Designing a minibinder against asparaginyl-tRNA synthetase

A phenylalanine on a beta strand is the landmark of this site on asparaginyl-tRNA synthetase from Gammaproteobacteria, the enzyme that attaches asparagine to its tRNA. The strands and loops around it carry a second phenylalanine and a mix of aliphatic, polar and charged side chains.

Target sequence: MSVVPVADVLQGRVAVDSEVTVRGWVRTRRDSKAGFSFLAVYDGSCFDPVQAVINNSLPNYNQEVLRLTTGCSVIVTGKVVLLRVRVKALRSRRPAWK

The starting binder is a helical protein of 91 residues: SGLEIFYAILEGDLEKLKKELREEGEEMTIDALRDVVEHAFESYSREFKERFLKILRRMAKEVNKGNYSEKIKKGFREGLKEAERKYRELQ

Predicted complex (target, then binder):
């Protein structure tokens, strides 16, 4: 398990199915009616965010994930699948400027 | 779960799709398909988008021939049309 830049995930430098940690900030969150959320996370390593895909079964999904807004800092750990992170663990903090 | 449907479609795994459809139902499957199409064209290379479009064409064809409801068959046909439209807009 290692901390990697968003750019490395998006450029395919991370082995498929390997577990990684990405640290950054929330750009957007979209909730699917199919019971999961897409969390766009950027860290300044490139222009594009990586998509963190979060099942609603994640512990604290309702208390933490659904409260994430633009600017929240996040630490997401999960498996890299097709240039996305399938989240197994997430921690967050609210933006300091609120 | 809907997330397993999402990955089954994105990876072109018809066996997994069939299993998840039986477990989760048609509405969740259509919702996940919409999410795949919406997000497949986000931040990926042109080459990946072209490969995904080929995968989706194959899946829609097999779904249309297979033992699936008309709601599911229509969902895949419409999803493919939308994906093809998104790809043309990138050209």
């Amino acid at each position: 398990m290692s901390v990697v830049p968003v750019a490395d995930v998006l450029q395919g430098r991370v082995a498929v199915d390997s577990e990684v940690t990405v640290r950054g900030w929330v750009r957007t969150r979209r909730d699917s009616k199919a019971g999961f959320s897409f969390l766009a996370v950027y860290d300044g390593s490139c222009f594009d965010p990586v998509q963190a895909v979060i099942n609603n079964s994640l512990p604290n999904y309702n208390q933490e994930v659904l409260r994430l807004t633009t600017g929240c800092s996040v630490i997401v750990t999960g498996k890299v699948v097709l240039l996305r992170v399938r989240v197994k663990a997430l921690r967050s903090r609210r933006p300091a400027w609120k | 779960s809907g997330l397993e449907i999402f990955y089954a479609i994105l990876e072109g795994d018809l066996e997994k799709l069939k299993k998840e459809l039986r477990e989760e139902g048609e509405e969740m499957t259509i919702d996940a398909l919409r999410d795949v199409v919406e997000h497949a064209f986000e931040s990926y290379s042109r080459e990946f988008k072209e490969r995904f479009l080929k995968i989706l064409r194959r899946m829609a064809k097999e779904v249309n021939k297979g033992n699936y409801s008309e709601k599911i068959k229509k969902g895949f046909r419409e999803g493919l049309k939308e994906a093809e439209r998104k790809y043309r807009e990138l050209q």

All structures and binding effects described here are computed, not measured in a laboratory. Each design is made from the working design, meaning the best one so far, and is compared with it. The starting binder fills that role at first, although it cannot be placed on the target with confidence.

S1Y is predicted to be damaging. It replaces the small serine in the loop at the binder's N terminus with a large aromatic residue. Neither version has a reliable position on the target, so contacts cannot explain the result.

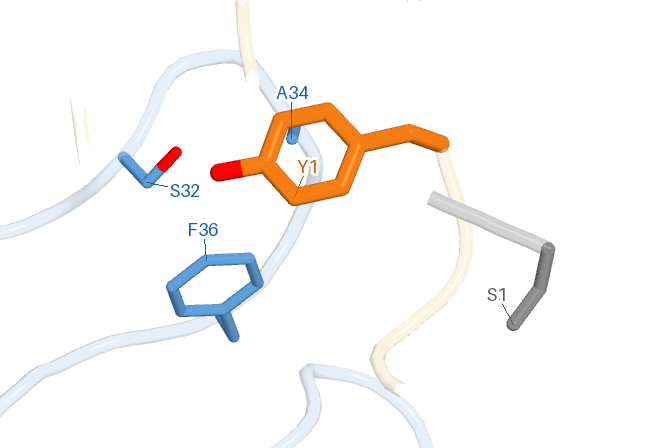
S1Y near target S32, A34 and F36, with the old binder laid onto the new pose, the old side chain gray, the new one orange and target residues blue. Each close-up shows one of several predicted models, with close polar atoms joined by dashes; a bond that most other predictions lack is treated as absent in the text.

E11D/D35E/R51L is also predicted to be damaging. It shortens an acid in binder helix 1, lengthens one in helix 3 and trades a positive charge in helix 4 for a hydrophobic group. Placement remains uncertain and no single mutation can be blamed. The starting binder stays as the working design.

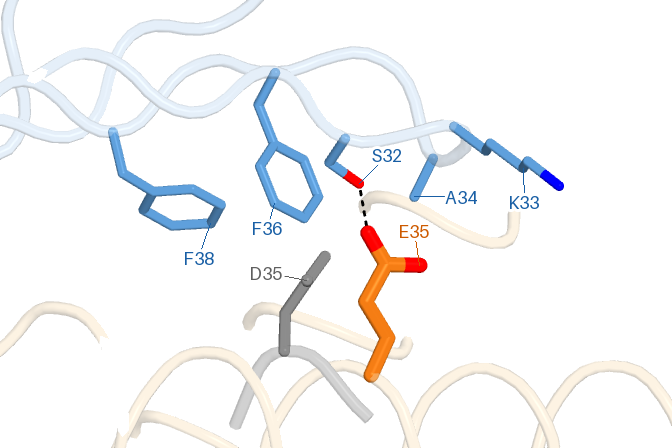
D35E with target S32, K33, A34, F36 and F38.

L3I, in helix 1, is predicted to be advantageous. The binder now takes a defined position, with its I3 resting against target F36, V53 and N55. Isoleucine has the same size as leucine but branches closer to the backbone, which suggests that shape matters on this largely hydrophobic patch. The mutation is carried forward.

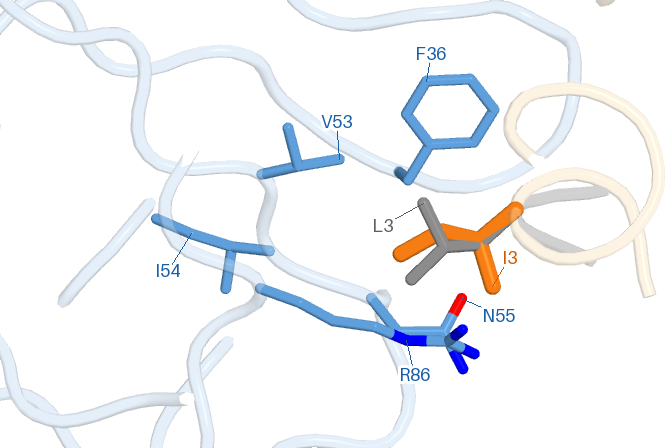
L3I with target F36, V53, I54, N55 and R86.

The prediction for D31A, in helix 3, is that it is damaging. Binder D31 lies against the target loop residues K33 and A34, whereas alanine only grazes A34. Lost packing is a likely cause, and removing a negative charge beside a lysine may add to the cost.

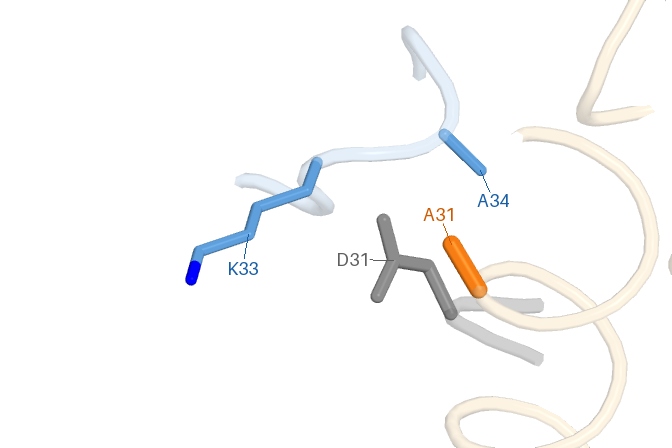
D31A beside target K33 and A34.

Together, the helix 1 mutations I3M/E4D/E11D are predicted to be damaging. Methionine keeps the isoleucine's partners and also reaches target I54 and R86. Binder D4 preserves the salt bridge to target R86, while the shorter acid at position 11 almost loses touch with target L82. Elsewhere, binder Y7 gains contact with target R84 and binder D31 leaves target A34. Methionine's flexibility or the shorter acids could be responsible, but their effects cannot be separated.

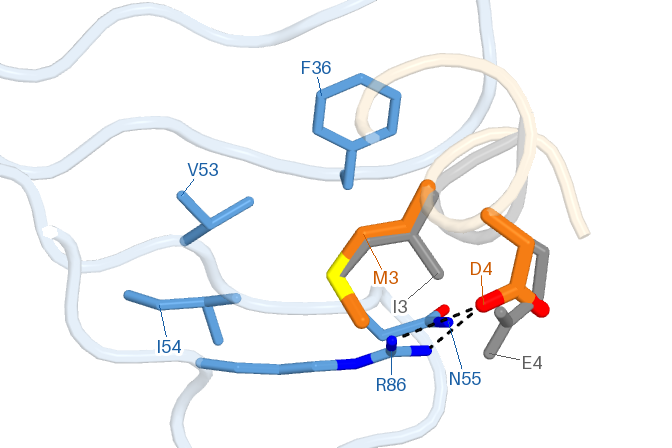
I3M and E4D with target F36, V53, I54, N55 and R86.

L10M/Y44K/F48L is predicted to be advantageous. In a binder loop, Y44 had packed against target L82, L83 and R84, with hydrogen bonds to R84 and the backbone of L82. Lysine gives these up and lies against target D48, a suitable neighbor for a positive charge. In helix 4, binder L48 meets target L82 and L83, where the phenylalanine had no consistent contact. In helix 1, M10 keeps target L82 but loses R84.

Binder D35 also gains packing against target F36, while binder E11 and D31 lose theirs against L82 and A34, respectively. One reading is that the new leucine takes over the hydrophobic target loop as position 44 turns toward an acid, though no mutation can be credited alone. All three join L3I in the working design.

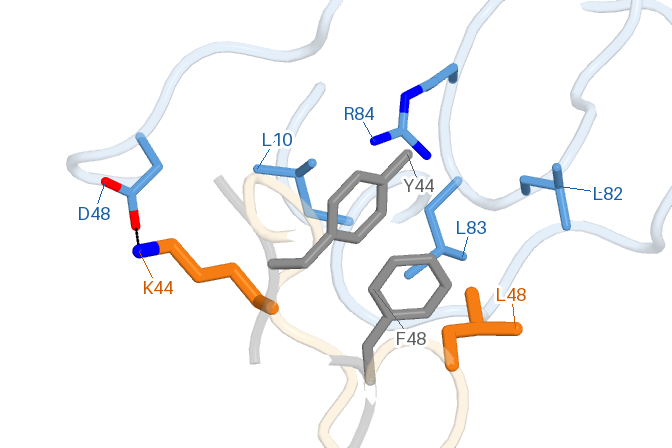
Y44K and F48L with target L10, D48, L82, L83 and R84.

F6H, in helix 1, is predicted to be severely damaging. Binder F6 forms an aromatic cluster with target F36 and F38, and with histidine the binder has no dependable placement. The smaller, more polar ring is probably a poor partner for the two phenylalanines.

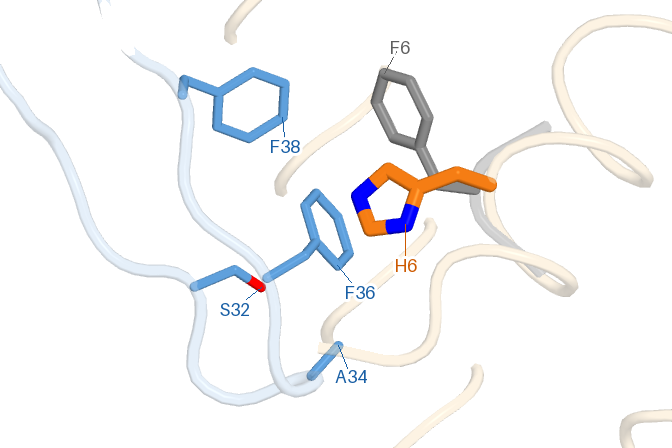
F6H laid onto the earlier design's pose, with target S32, A34, F36 and F38.

For D35Y, in helix 3, the predicted effect is strongly damaging. Binder D35 hydrogen-bonds to target S32 while tucked against F36 and F38, and the tyrosine design cannot be docked with confidence. Despite its aromatic neighbors, this position seems to suit a compact polar group better than a bulky ring.

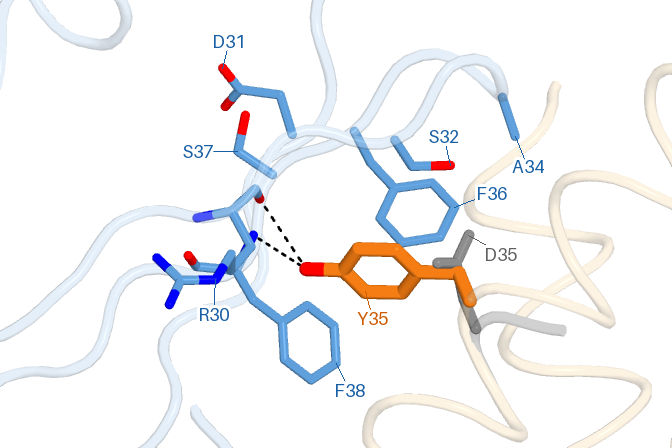
D35Y among target residues including R30, S32, F36 and F38.

G2F/M10L/H39N is predicted to be highly damaging. In the working design, G2 of helix 1 brushes target A34 and F36, and M10 touches target L82. Binder H39, in helix 3, packs against target R30 and F38, hydrogen-bonds to R30 and makes a backbone hydrogen bond to R84. The mutated binder has no clear pose. Added bulk at position 2 and loss of the histidine ring are both plausible causes, and the return to leucine may contribute.

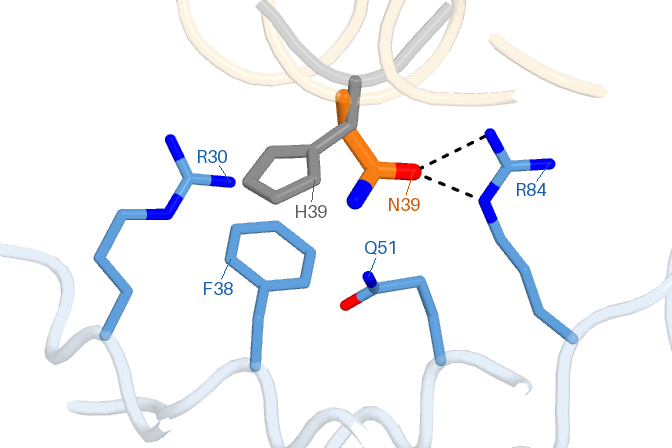
H39N with target R30, F38, Q51 and R84.

The charge reversal K44E is predicted to be tolerated, with essentially no change. This binder loop residue leaves target D48 and forms a salt bridge with target R84. With an acid and a base both within reach, either charge can apparently find a partner. The working design keeps K44.

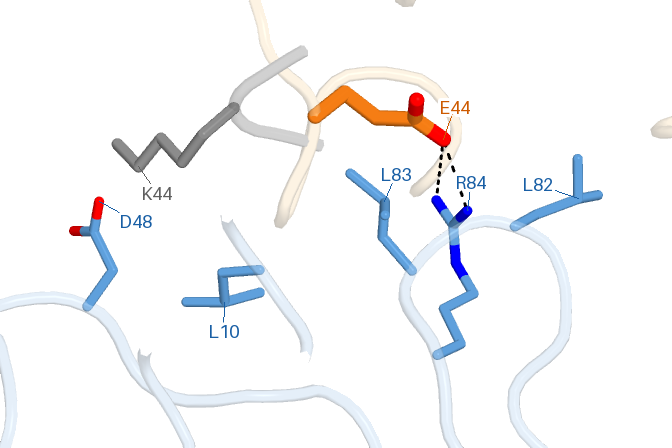
K44E with target L10, D48, L82, L83 and R84.

Combining G2L/I3F/H39W is predicted to be severely damaging. All three binder side chains grow: position 2 beside target A34 and F36, position 3 on target F36, V53 and N55, and position 39 against target R30 and F38. No trustworthy pose remains. Crowding is a reasonable guess, but it cannot be assigned to one position.

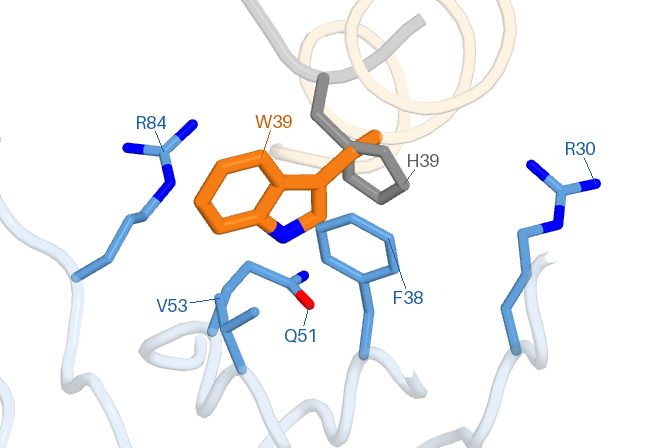
H39W with target R30, F38, Q51, V53 and R84.

H39L is predicted to be damaging. Leucine retains the packing against target F38 and the backbone hydrogen bond to R84, but loses both the hydrogen bond and the packing with R30. Histidine thus appears to do two jobs, offering a flat surface to the phenylalanine and a polar nitrogen to the arginine. A purely hydrophobic side chain can do only the first.

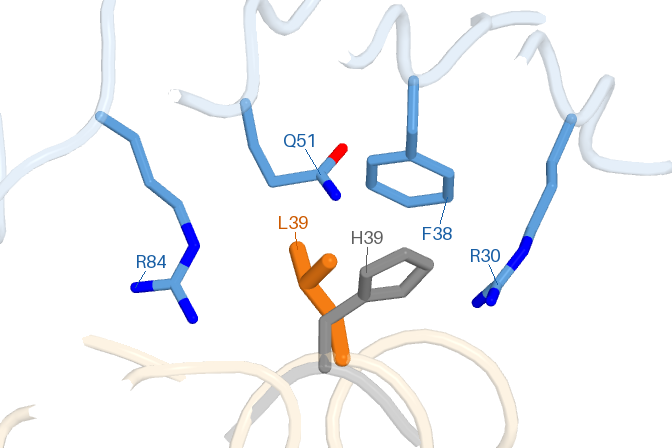
H39L with target R30, F38, Q51 and R84.

On its own, G2F is predicted to be strongly damaging. Where glycine lightly touched target A34 and F36, phenylalanine leaves the binder without a convincing placement. The start of helix 1 probably passes too close to the target to fit a large ring. This mutation could suffice to explain the result for G2F/M10L/H39N, although that does not show the other two to be harmless.

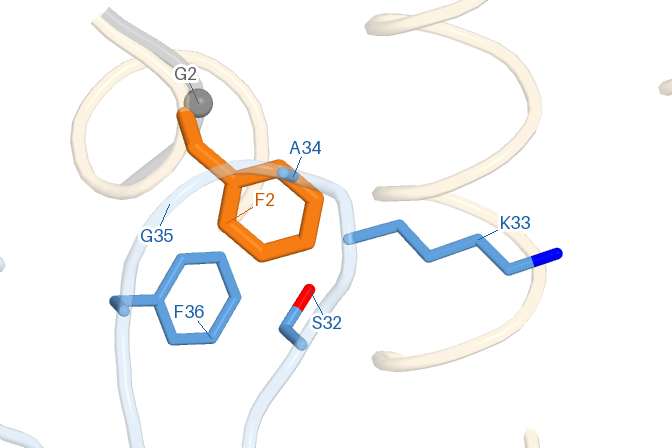
G2F laid onto the earlier design's pose, with target S32, K33, A34, G35 and F36.

I3A comes out as damaging in the prediction. Alanine still touches target F36 and N55 but no longer reaches V53. Binder S1 gains a hydrogen bond to target N55, and the backbones of binder G2 and target A34 form another. These bonds apparently fail to repay the lost hydrophobic packing.

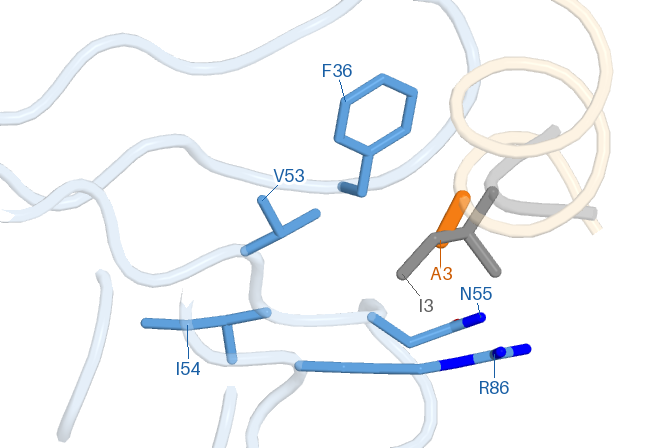
I3A with target F36, V53, I54, N55 and R86.

G2N is likewise predicted to be damaging. Asparagine packs against target A34 and hydrogen-bonds to its backbone, while binder F6, A32 and D35 gain packing against target V53, F36 and S32, respectively. However, binder D35 comes away from target F36 and F38, and binder H39 loses its backbone hydrogen bond to target R84. A side chain at position 2 seems to shift the binder, winning local contacts at the expense of more useful ones along helix 3.

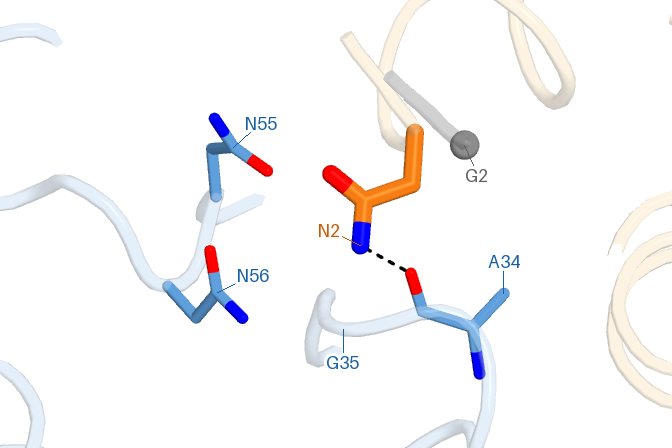
G2N with target A34, G35, N55 and N56.

D35E/H39F/L48V is predicted to be highly damaging. Binder E35 keeps the aspartate's contacts and adds a salt bridge to target R30 and packing against S32. Binder F39 lies against target F38, Q51 and R84, but lacks the histidine's hydrogen bonds and its contact with R30. The shorter V48 holds target L83 and lets go of L82. The losses at position 39 resemble those of H39L, though any of the three mutations may contribute to so large a drop.

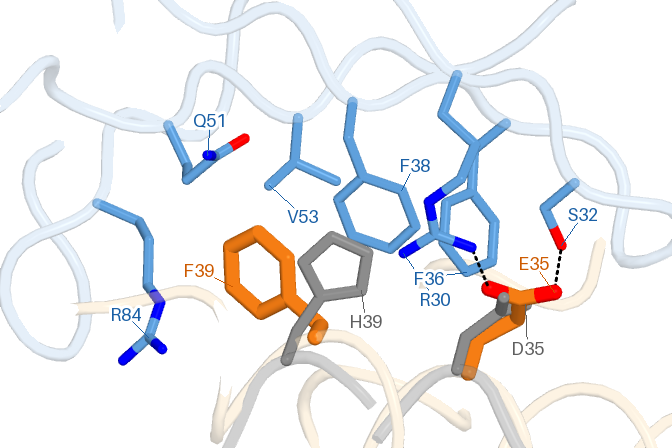
D35E and H39F with target R30, S32, F36, F38, Q51, V53 and R84.

With F6D, the predicted effect is damaging. The binder adopts a different pose, in which its D6 touches target F38 and forms a salt bridge with R84, but has no contact with F36. As with histidine, a polar residue seems unable to replace the phenylalanine's packing against both target rings, even when its charge finds a partner.

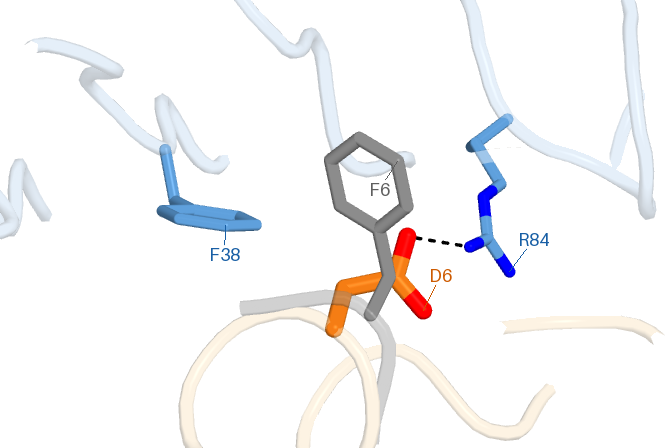
F6D with target F38 and R84, the old binder laid onto the new pose.

E38Y, in helix 3, is predicted to be strongly advantageous. Binder E38 had formed a salt bridge with target R30, and tyrosine packs against that arginine instead. Binder D35 now supplies the salt bridge to R30, binder E42 gains one to target R84, and binder D31 regains contact with target A34. Aromatic rings pair well with the flat, charged end of arginine, so the gain may come from giving R30 both a ring to lie against and an acid to pair with. The mutation is kept.

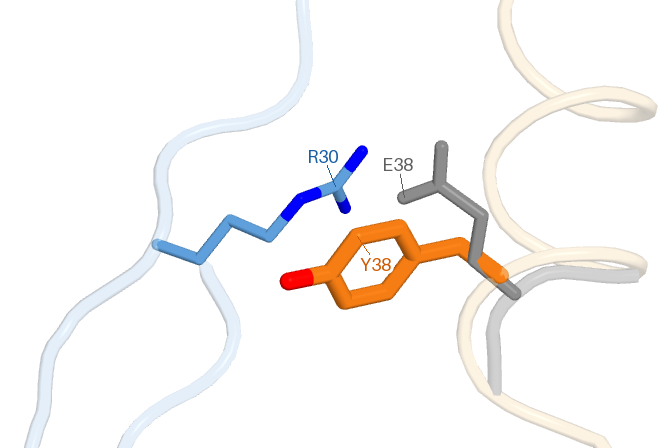
E38Y beside target R30.

The best design overall is L3I/L10M/E38Y/Y44K/F48L. It is predicted to be far better than the starting binder, and its interface is modelled with confidence.

Final sequence: SGIEIFYAIMEGDLEKLKKELREEGEEMTIDALRDVVYHAFESKSRELKERFLKILRRMAKEVNKGNYSEKIKKGFREGLKEAERKYRELQ

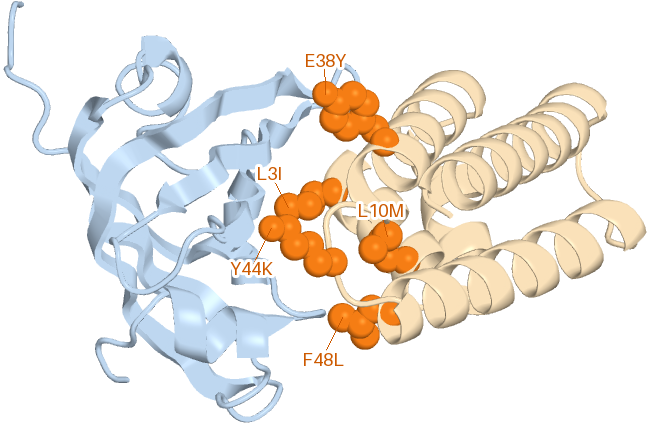
The whole final complex, with the target pale blue, the binder pale orange and the side chains that differ from the start as orange spheres.

The predictions favor a binder that covers target F36 and F38 with closely fitting side chains and gives the nearby arginines partners. On binder helix 1, this means glycine at position 2, isoleucine at 3 reaching target V53, and phenylalanine at 6 against both rings. On helix 3, it means aspartate at 31 beside target K33, a compact acid at 35 for target S32 and R30, tyrosine at 38 against R30, and histidine at 39 to combine packing with hydrogen bonding.

Around that center, the modelled interface pairs binder E4 and E42 with target R86 and R84, and sets binder Y7, M10 and L48 against target V81, L82 and L83, although none of these positions is tested alone. Binder position 44 accepts either lysine or glutamate. The predictions disfavor added bulk at binder positions 2 and 35, trimming 3 or 31 to alanine, a polar residue at 6, and a purely hydrophobic one at 39. They also caution against gaining a hydrogen bond or salt bridge at the cost of packing against target F36, F38 and V53.